The target is putative paraquat-inducible protein A from Sphingomonadaceae.

Target sequence (possibly one domain of the protein): MSFPNETLDAAHRHSANHKAELERSEVCGCFFCEKAFAVKDIAEWVDDESGTALCPRCGVDAVIGSASGFPVADAKFIGAMRERWFN

Starting nanobody binder, numbered sequentially along the chain: QVQLVESGGGLVQPGGSLRLSCAASGSTFDIDIMGWYRQAPGEQRESVASMRSDGHTHYADSVKGRFTISRDNAKNTVALQMNSLKPEDTAVYYCHAIERIDGRATAYWGQGTQVTVSS

Every structure and binding outcome here is a computed prediction, with no experimental measurement behind it.

## Variant 1: H56V and A105L

In the starting design, our initial reference, binder H56 in CDR2 rests against target L54. Binder A105 in CDR3 touches target F86 and forms backbone hydrogen bonds with W85 and N87. What do H56V and A105L do together?

Prediction: Binding is expected to be weaker, so neither mutation is kept. The binder cannot be placed reliably on the target. Leucine may crowd the backbone pairing, or valine may fit L54 poorly, but the effects cannot be separated.

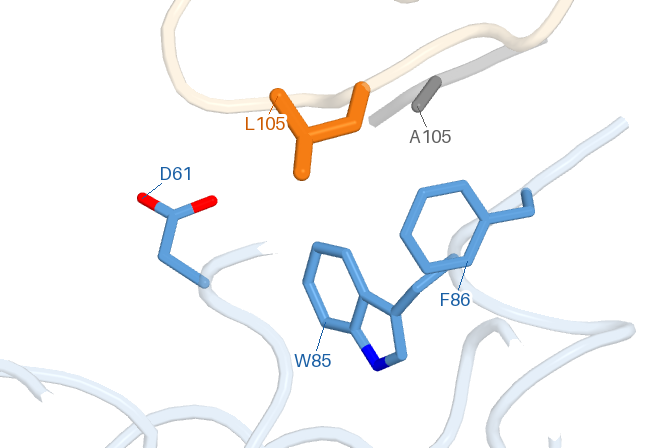
A105L is shown with the old side chain in gray, the new one in orange, and target D61, W85 and F86 in blue. Each close-up shows one of several predicted models, with close polar atoms joined by dashes; some don't hold up in repeat predictions, and the text doesn't count them.

## Variant 2: R100Y

Binder R100 in CDR3 forms a salt bridge with target D61. How does R100Y, an aromatic replacement, fare?

Prediction: The mutation is predicted to weaken binding and is dropped. No dependable bound arrangement emerges. Tyrosine has no positive charge to offer the aspartate, which probably accounts for the loss.

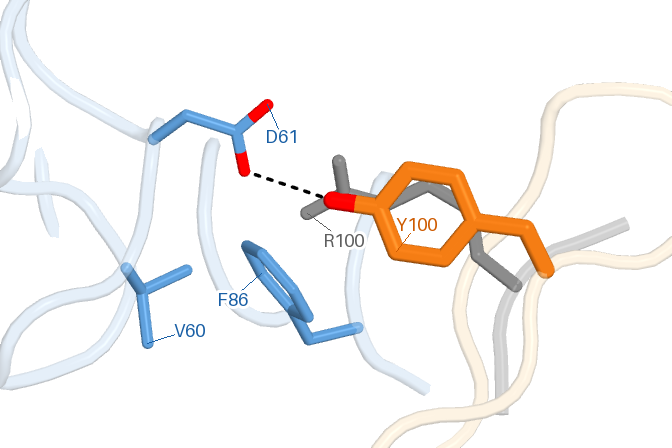
R100Y is shown with target V60, D61 and F86.

## Variant 3: R52V and T106R

Binder R52 in CDR2 lies against target L54 and also pairs with D61, while binder T106 in CDR3 hydrogen-bonds to target N87. What follows from R52V with T106R?

Prediction: Predicted affinity decreases sharply, and the reference stands. The geometry of the complex becomes uncertain. Short, neutral valine cannot reproduce the salt bridge, a plausible cause, though the bulky arginine at 106 may contribute.

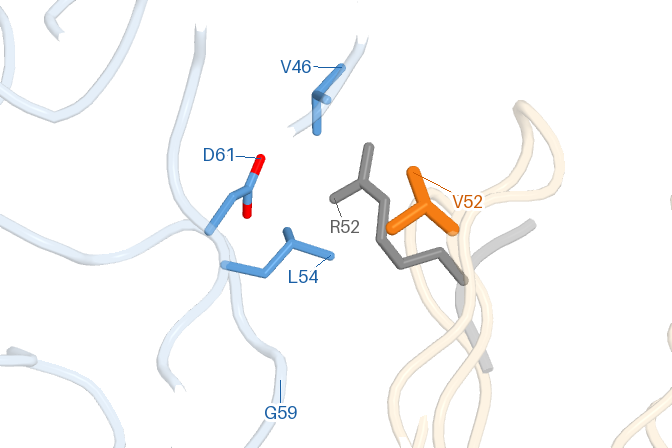
R52V is shown with target V46, L54, G59 and D61.

## Variant 4: H58D

Binder H58 in CDR2 hydrogen-bonds to the backbone of target P56 and leans on C58 and G59 in the same loop. What is the effect of H58D?

Prediction: Modelled binding is much weaker, so histidine stays. The variant has no trustworthy placement on the target. Aspartate offers less packing surface and cannot donate a hydrogen bond, and its charge likely sits poorly near backbone carbonyls.

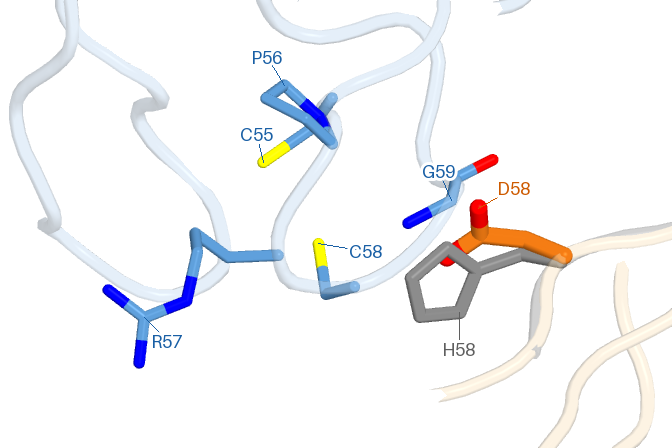
H58D is overlaid on the earlier design's pose, beside target residues C55 to G59.

## Variant 5: H58Y

What if the same binder histidine, with its contacts to target P56, C58 and G59, instead undergoes H58Y?

Prediction: The mutation is predicted to be harmless but brings no clear gain, and it is not adopted. Tyrosine hydrogen-bonds to the backbone of target R57 and covers R57, C58 and G59. A ring bearing a hydrogen-bond donor seems to suit this loop in either form.

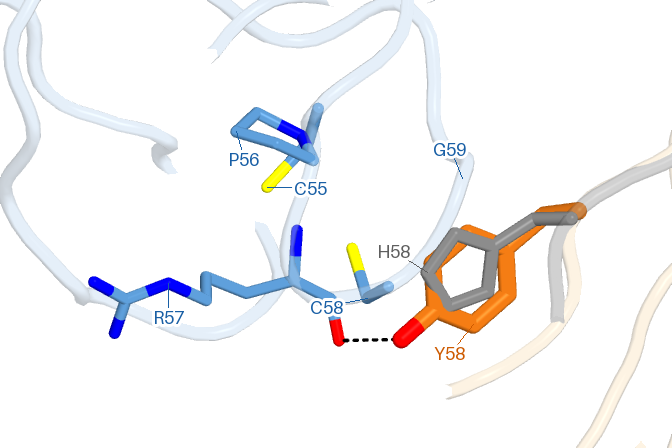
H58Y is shown beside target residues C55 to G59.

## Variant 6: A107E

Binder A107 in CDR3 touches target F32. What happens when A107E puts a longer, acidic side chain there?

Prediction: Predicted affinity increases, and this variant becomes the reference. Glutamate keeps the F32 contact and forms a salt bridge with R82 on a target helix. The added charge pair probably outweighs the loss of a contact between binder framework residue S47 and target C58.

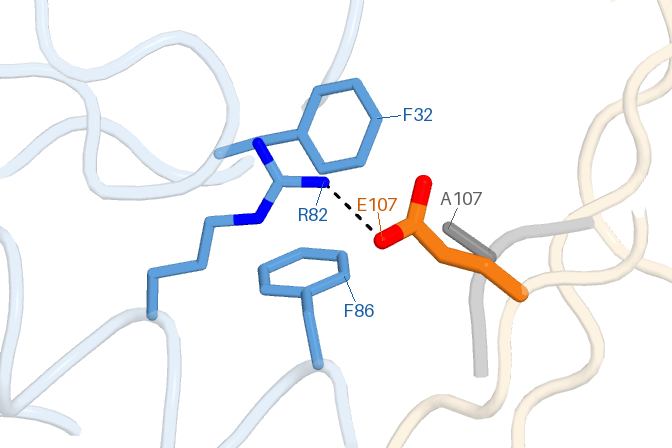
A107E is shown with target F32, R82 and F86.

## Variant 7: R104V and E107Y

Binder R104 in CDR3 lies on target W85 and hydrogen-bonds to the backbone of R84, close to that residue's positive charge. Binder E107 contacts target F32 and R82. How does R104V with E107Y compare?

Prediction: The pair is predicted to be harmful and is discarded. Valine retains only W85, while tyrosine touches target F32, F86 and N87. Binder Q44 gains a hydrogen bond to target K35, and binder S47 again meets target C58. Losing the R82 salt bridge, the R84 hydrogen bond or both apparently costs more than the new contacts and reduced repulsion return.

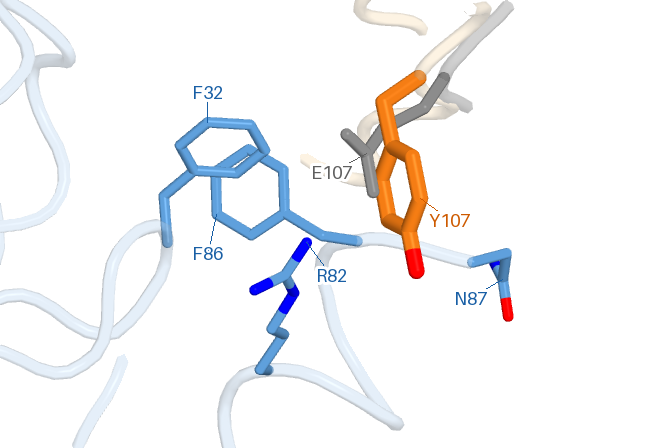
E107Y is shown with target F32, R82, F86 and N87.

## Variant 8: A105I and E107I

Binder A105 pairs with the target backbone at W85 and N87 and touches F86, while binder E107 engages target F32 and R82. What do the hydrophobic replacements A105I and E107I bring?

Prediction: Together they are predicted to weaken binding greatly, leaving the reference unchanged. No reliable complex is obtained. Isoleucine cannot form the R82 salt bridge, and its branching at 105 may obstruct backbone pairing. Either could dominate.

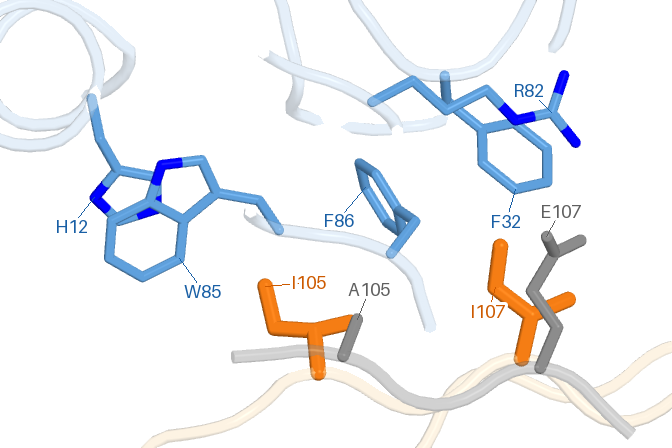
A105I and E107I are shown with target H12, F32, R82, W85 and F86.

## Variant 9: D54T and H58F

Binder D54 in CDR2 only grazes target V46. Binder H58 hydrogen-bonds to the target's P56 backbone and now covers R57, C58 and G59. What results from D54T plus H58F?

Prediction: Computed binding is weaker, and both are dropped. Phenylalanine lies along target P56 to G59 without a hydrogen bond, and threonine makes no lasting contact. The missing bond may matter, but D54T could also be responsible.

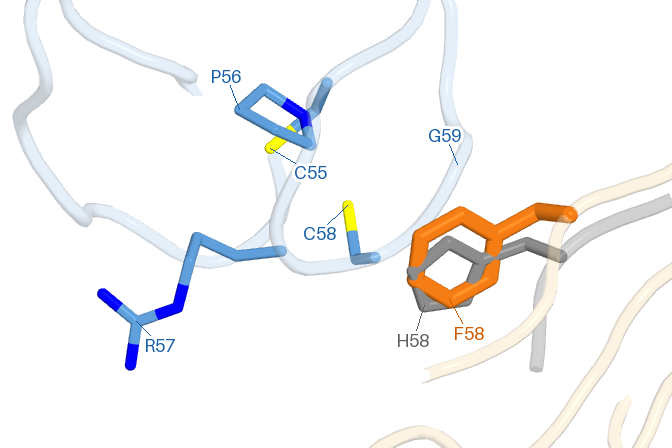
H58F is shown beside target residues C55 to G59.

## Variant 10: S53Y and A105G

Binder S53 in CDR2 has no consistent target partner, whereas binder A105 touches target F86 and bonds to the backbone of W85 and N87. How do S53Y and A105G affect binding?

Prediction: Predicted binding is much stronger, and both mutations join A107E in the new reference. Tyrosine still has no regular partner. Glycine keeps only the W85 backbone bond, and binder R100 gains contact with target F86. Glycine may let CDR3 settle more comfortably, or tyrosine may shape CDR2 indirectly. Neither is isolated, and the contacts alone do not explain so large a gain.

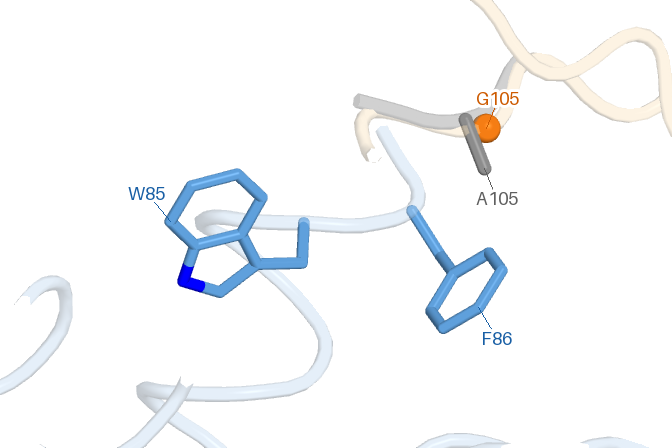
A105G is shown with target W85 and F86.

## Variant 11: I98T

Binder I98 in CDR3 nestles against target F32 and F86. What does the smaller, more polar side chain of I98T do?

Prediction: Computed affinity decreases, so isoleucine is retained. Threonine touches F86 but not F32. Binder H96 also loses target F32, and binder R100 loses a hydrogen bond to the target's D61 backbone. Isoleucine's nonpolar bulk likely fills this aromatic patch and steadies its neighbours.

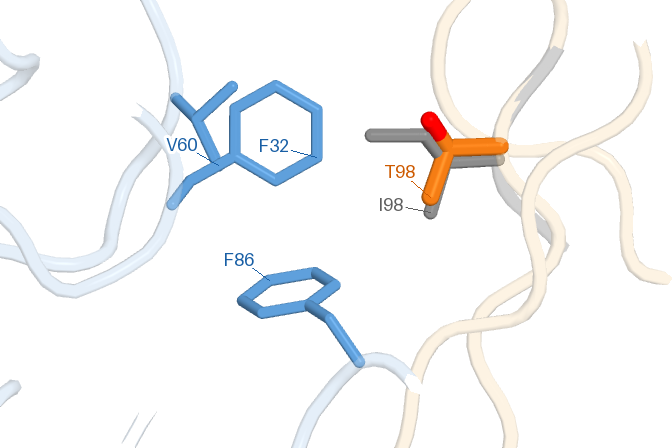
I98T is shown with target F32, V60 and F86.

## Variant 12: R100L

In the reference, binder R100 holds target D61 through a salt bridge and a hydrogen bond to its backbone, and it also touches F86. How does R100L fare?

Prediction: This mutation is predicted to be harmful and is not kept. Leucine makes no persistent target contact. Binder D32 no longer sits near the like charge of target D61, but any relief appears insufficient. As with tyrosine, the likely problem is losing arginine's combination of reach and positive charge.

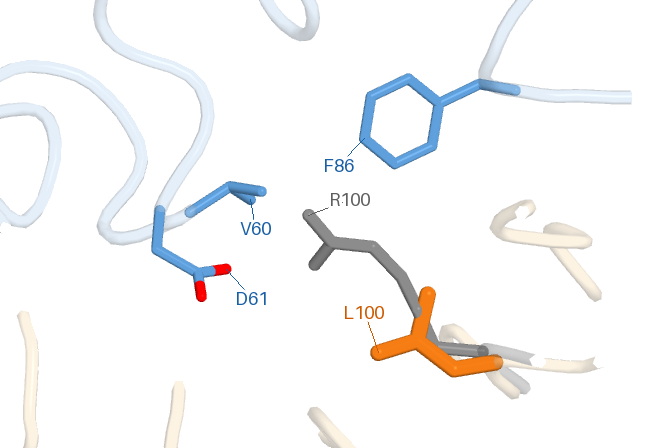
R100L is shown with target V60, D61 and F86.

## Variant 13: T57R

Binder T57 in CDR2 makes only glancing contact with target E44. What comes of adding a positive charge through T57R?

Prediction: Predicted affinity is essentially unchanged, and the reference keeps threonine. The new arginine also just brushes E44, forming no salt bridge. This position probably points too far from the target to exploit the opposite charge.

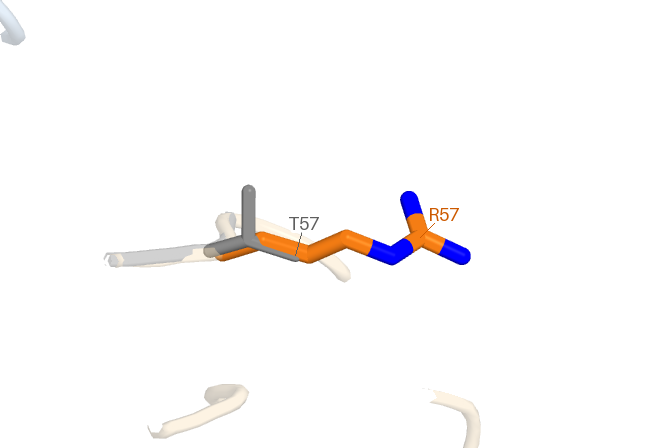
T57R is shown with no target residue near enough to draw.

## Variant 14: D102T and E107Y

Binder D102 in CDR3 lightly touches target W85, and binder E107 rests on target F32 while pairing with R82. What is the outcome of D102T with E107Y?

Prediction: The combination is predicted to weaken binding and is set aside. Threonine has no stable contact. Tyrosine touches target F32, F86 and N87, hydrogen-bonds to R82 and pairs backbones with N87. Binder H56 trades target E44 for a bond to the W45 backbone, binder I98 gains target V60, and binder R100 loses its bond to the target's D61 backbone. Both variants containing E107Y fall behind, suggesting that the salt bridge is worth more than extra packing, although each carries a second mutation.

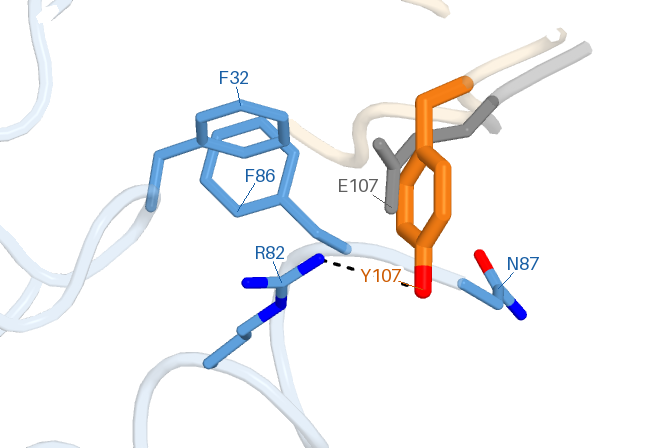
E107Y is shown among target F32, R82, F86 and N87.

## Variant 15: R52P

Binder R52 still lies against target L54 and forms a salt bridge with D61. What does R52P change?

Prediction: Modelled binding is weaker, so arginine stays. Proline holds neither contact, although binder S50 and H56 gain hydrogen bonds to the target backbone at C58 and W45, respectively. Losing the charge pair is a likely cause, consistent with the variant containing R52V, and proline may also distort CDR2.

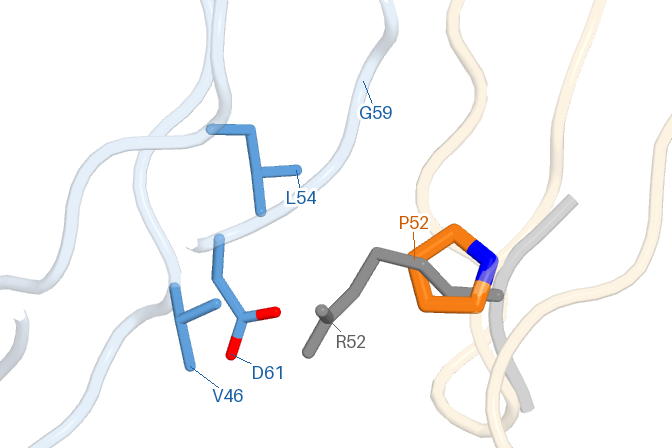
R52P is shown with target V46, L54, G59 and D61.

## Variant 16: D54S

Binder D54 has only marginal contact with target V46. What does D54S do on its own?

Prediction: Predicted affinity decreases, and aspartate is retained. Serine has no consistent partner. Binder R52 gains packing against target D61, while binder H58 loses its packing against target R57. These shifts do not readily explain the result. Aspartate may support the shape of CDR2, which cautions against blaming H58F alone in variant 9.

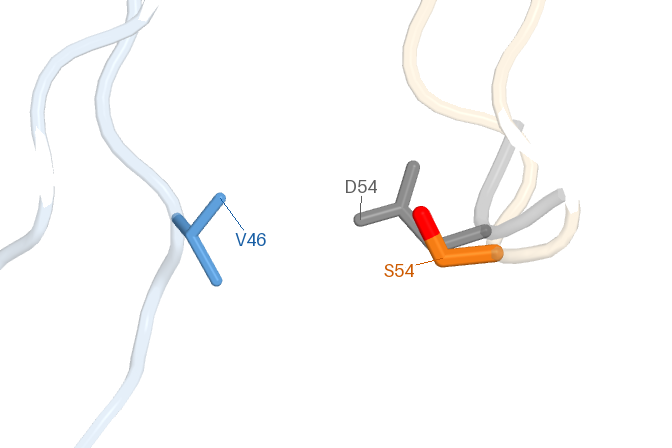
D54S is shown with target V46.

## Variant 17: H56R and T57Y

Binder H56 sits against target E44 and L54, and binder T57 skims target E44. How does H56R with T57Y compare?

Prediction: The pair is predicted to be harmful, so the reference holds. Arginine keeps L54 and forms salt bridges with target E44 and D47, while tyrosine finds no lasting contact. The contacts do not explain the decline. Exposed salt bridges may repay little of the cost of ordering arginine, or tyrosine may disturb the loop.

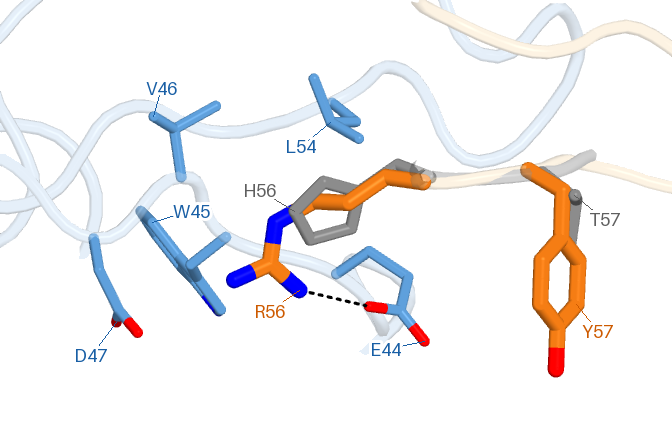
H56R and T57Y are shown with target E44, W45, V46, D47 and L54.

## What the predictions favor

The best design is variant 10, which carries S53Y, A105G and A107E and has much stronger predicted binding than the start.

Final sequence: QVQLVESGGGLVQPGGSLRLSCAASGSTFDIDIMGWYRQAPGEQRESVASMRYDGHTHYADSVKGRFTISRDNAKNTVALQMNSLKPEDTAVYYCHAIERIDGRGTEYWGQGTQVTVSS

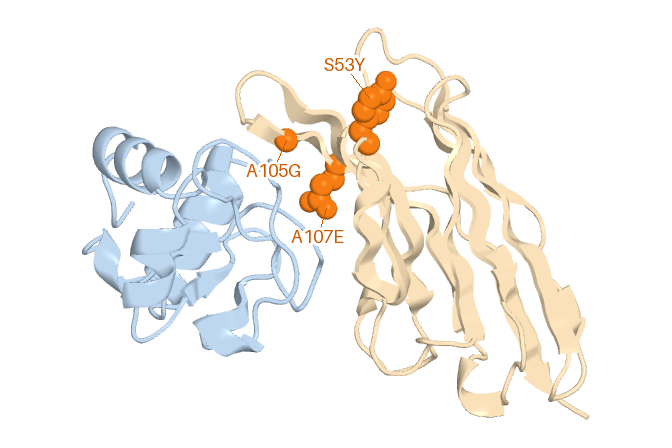
The final complex is shown with the target in pale blue, the binder in pale orange, and the side chains that differ from the start as orange spheres.

The predictions favor a binder that matches charges around a nonpolar patch. Binder arginines at 52 and 100 pair with target D61, and glutamate at binder position 107 pairs with target R82. Hydrophobic binder I98 covers target F32 and F86, with binder H96 also on F32. At binder position 58, a ring that can donate a hydrogen bond, histidine or tyrosine, suits the target loop from P56 to G59.

They also favor glycine at binder position 105, against the backbone of target W85, together with tyrosine at binder position 53, though only the pair was assessed. Binder D54 appears worth keeping despite its scant contact.

On the binder, the predictions argue against removing the charges at 52, 100 or 107, placing an acid at 58, or making 98 smaller and polar. Bulky residues at 105 also look unfavorable, on the evidence of double mutations. Additional contacts, even salt bridges, do not by themselves ensure stronger predicted binding.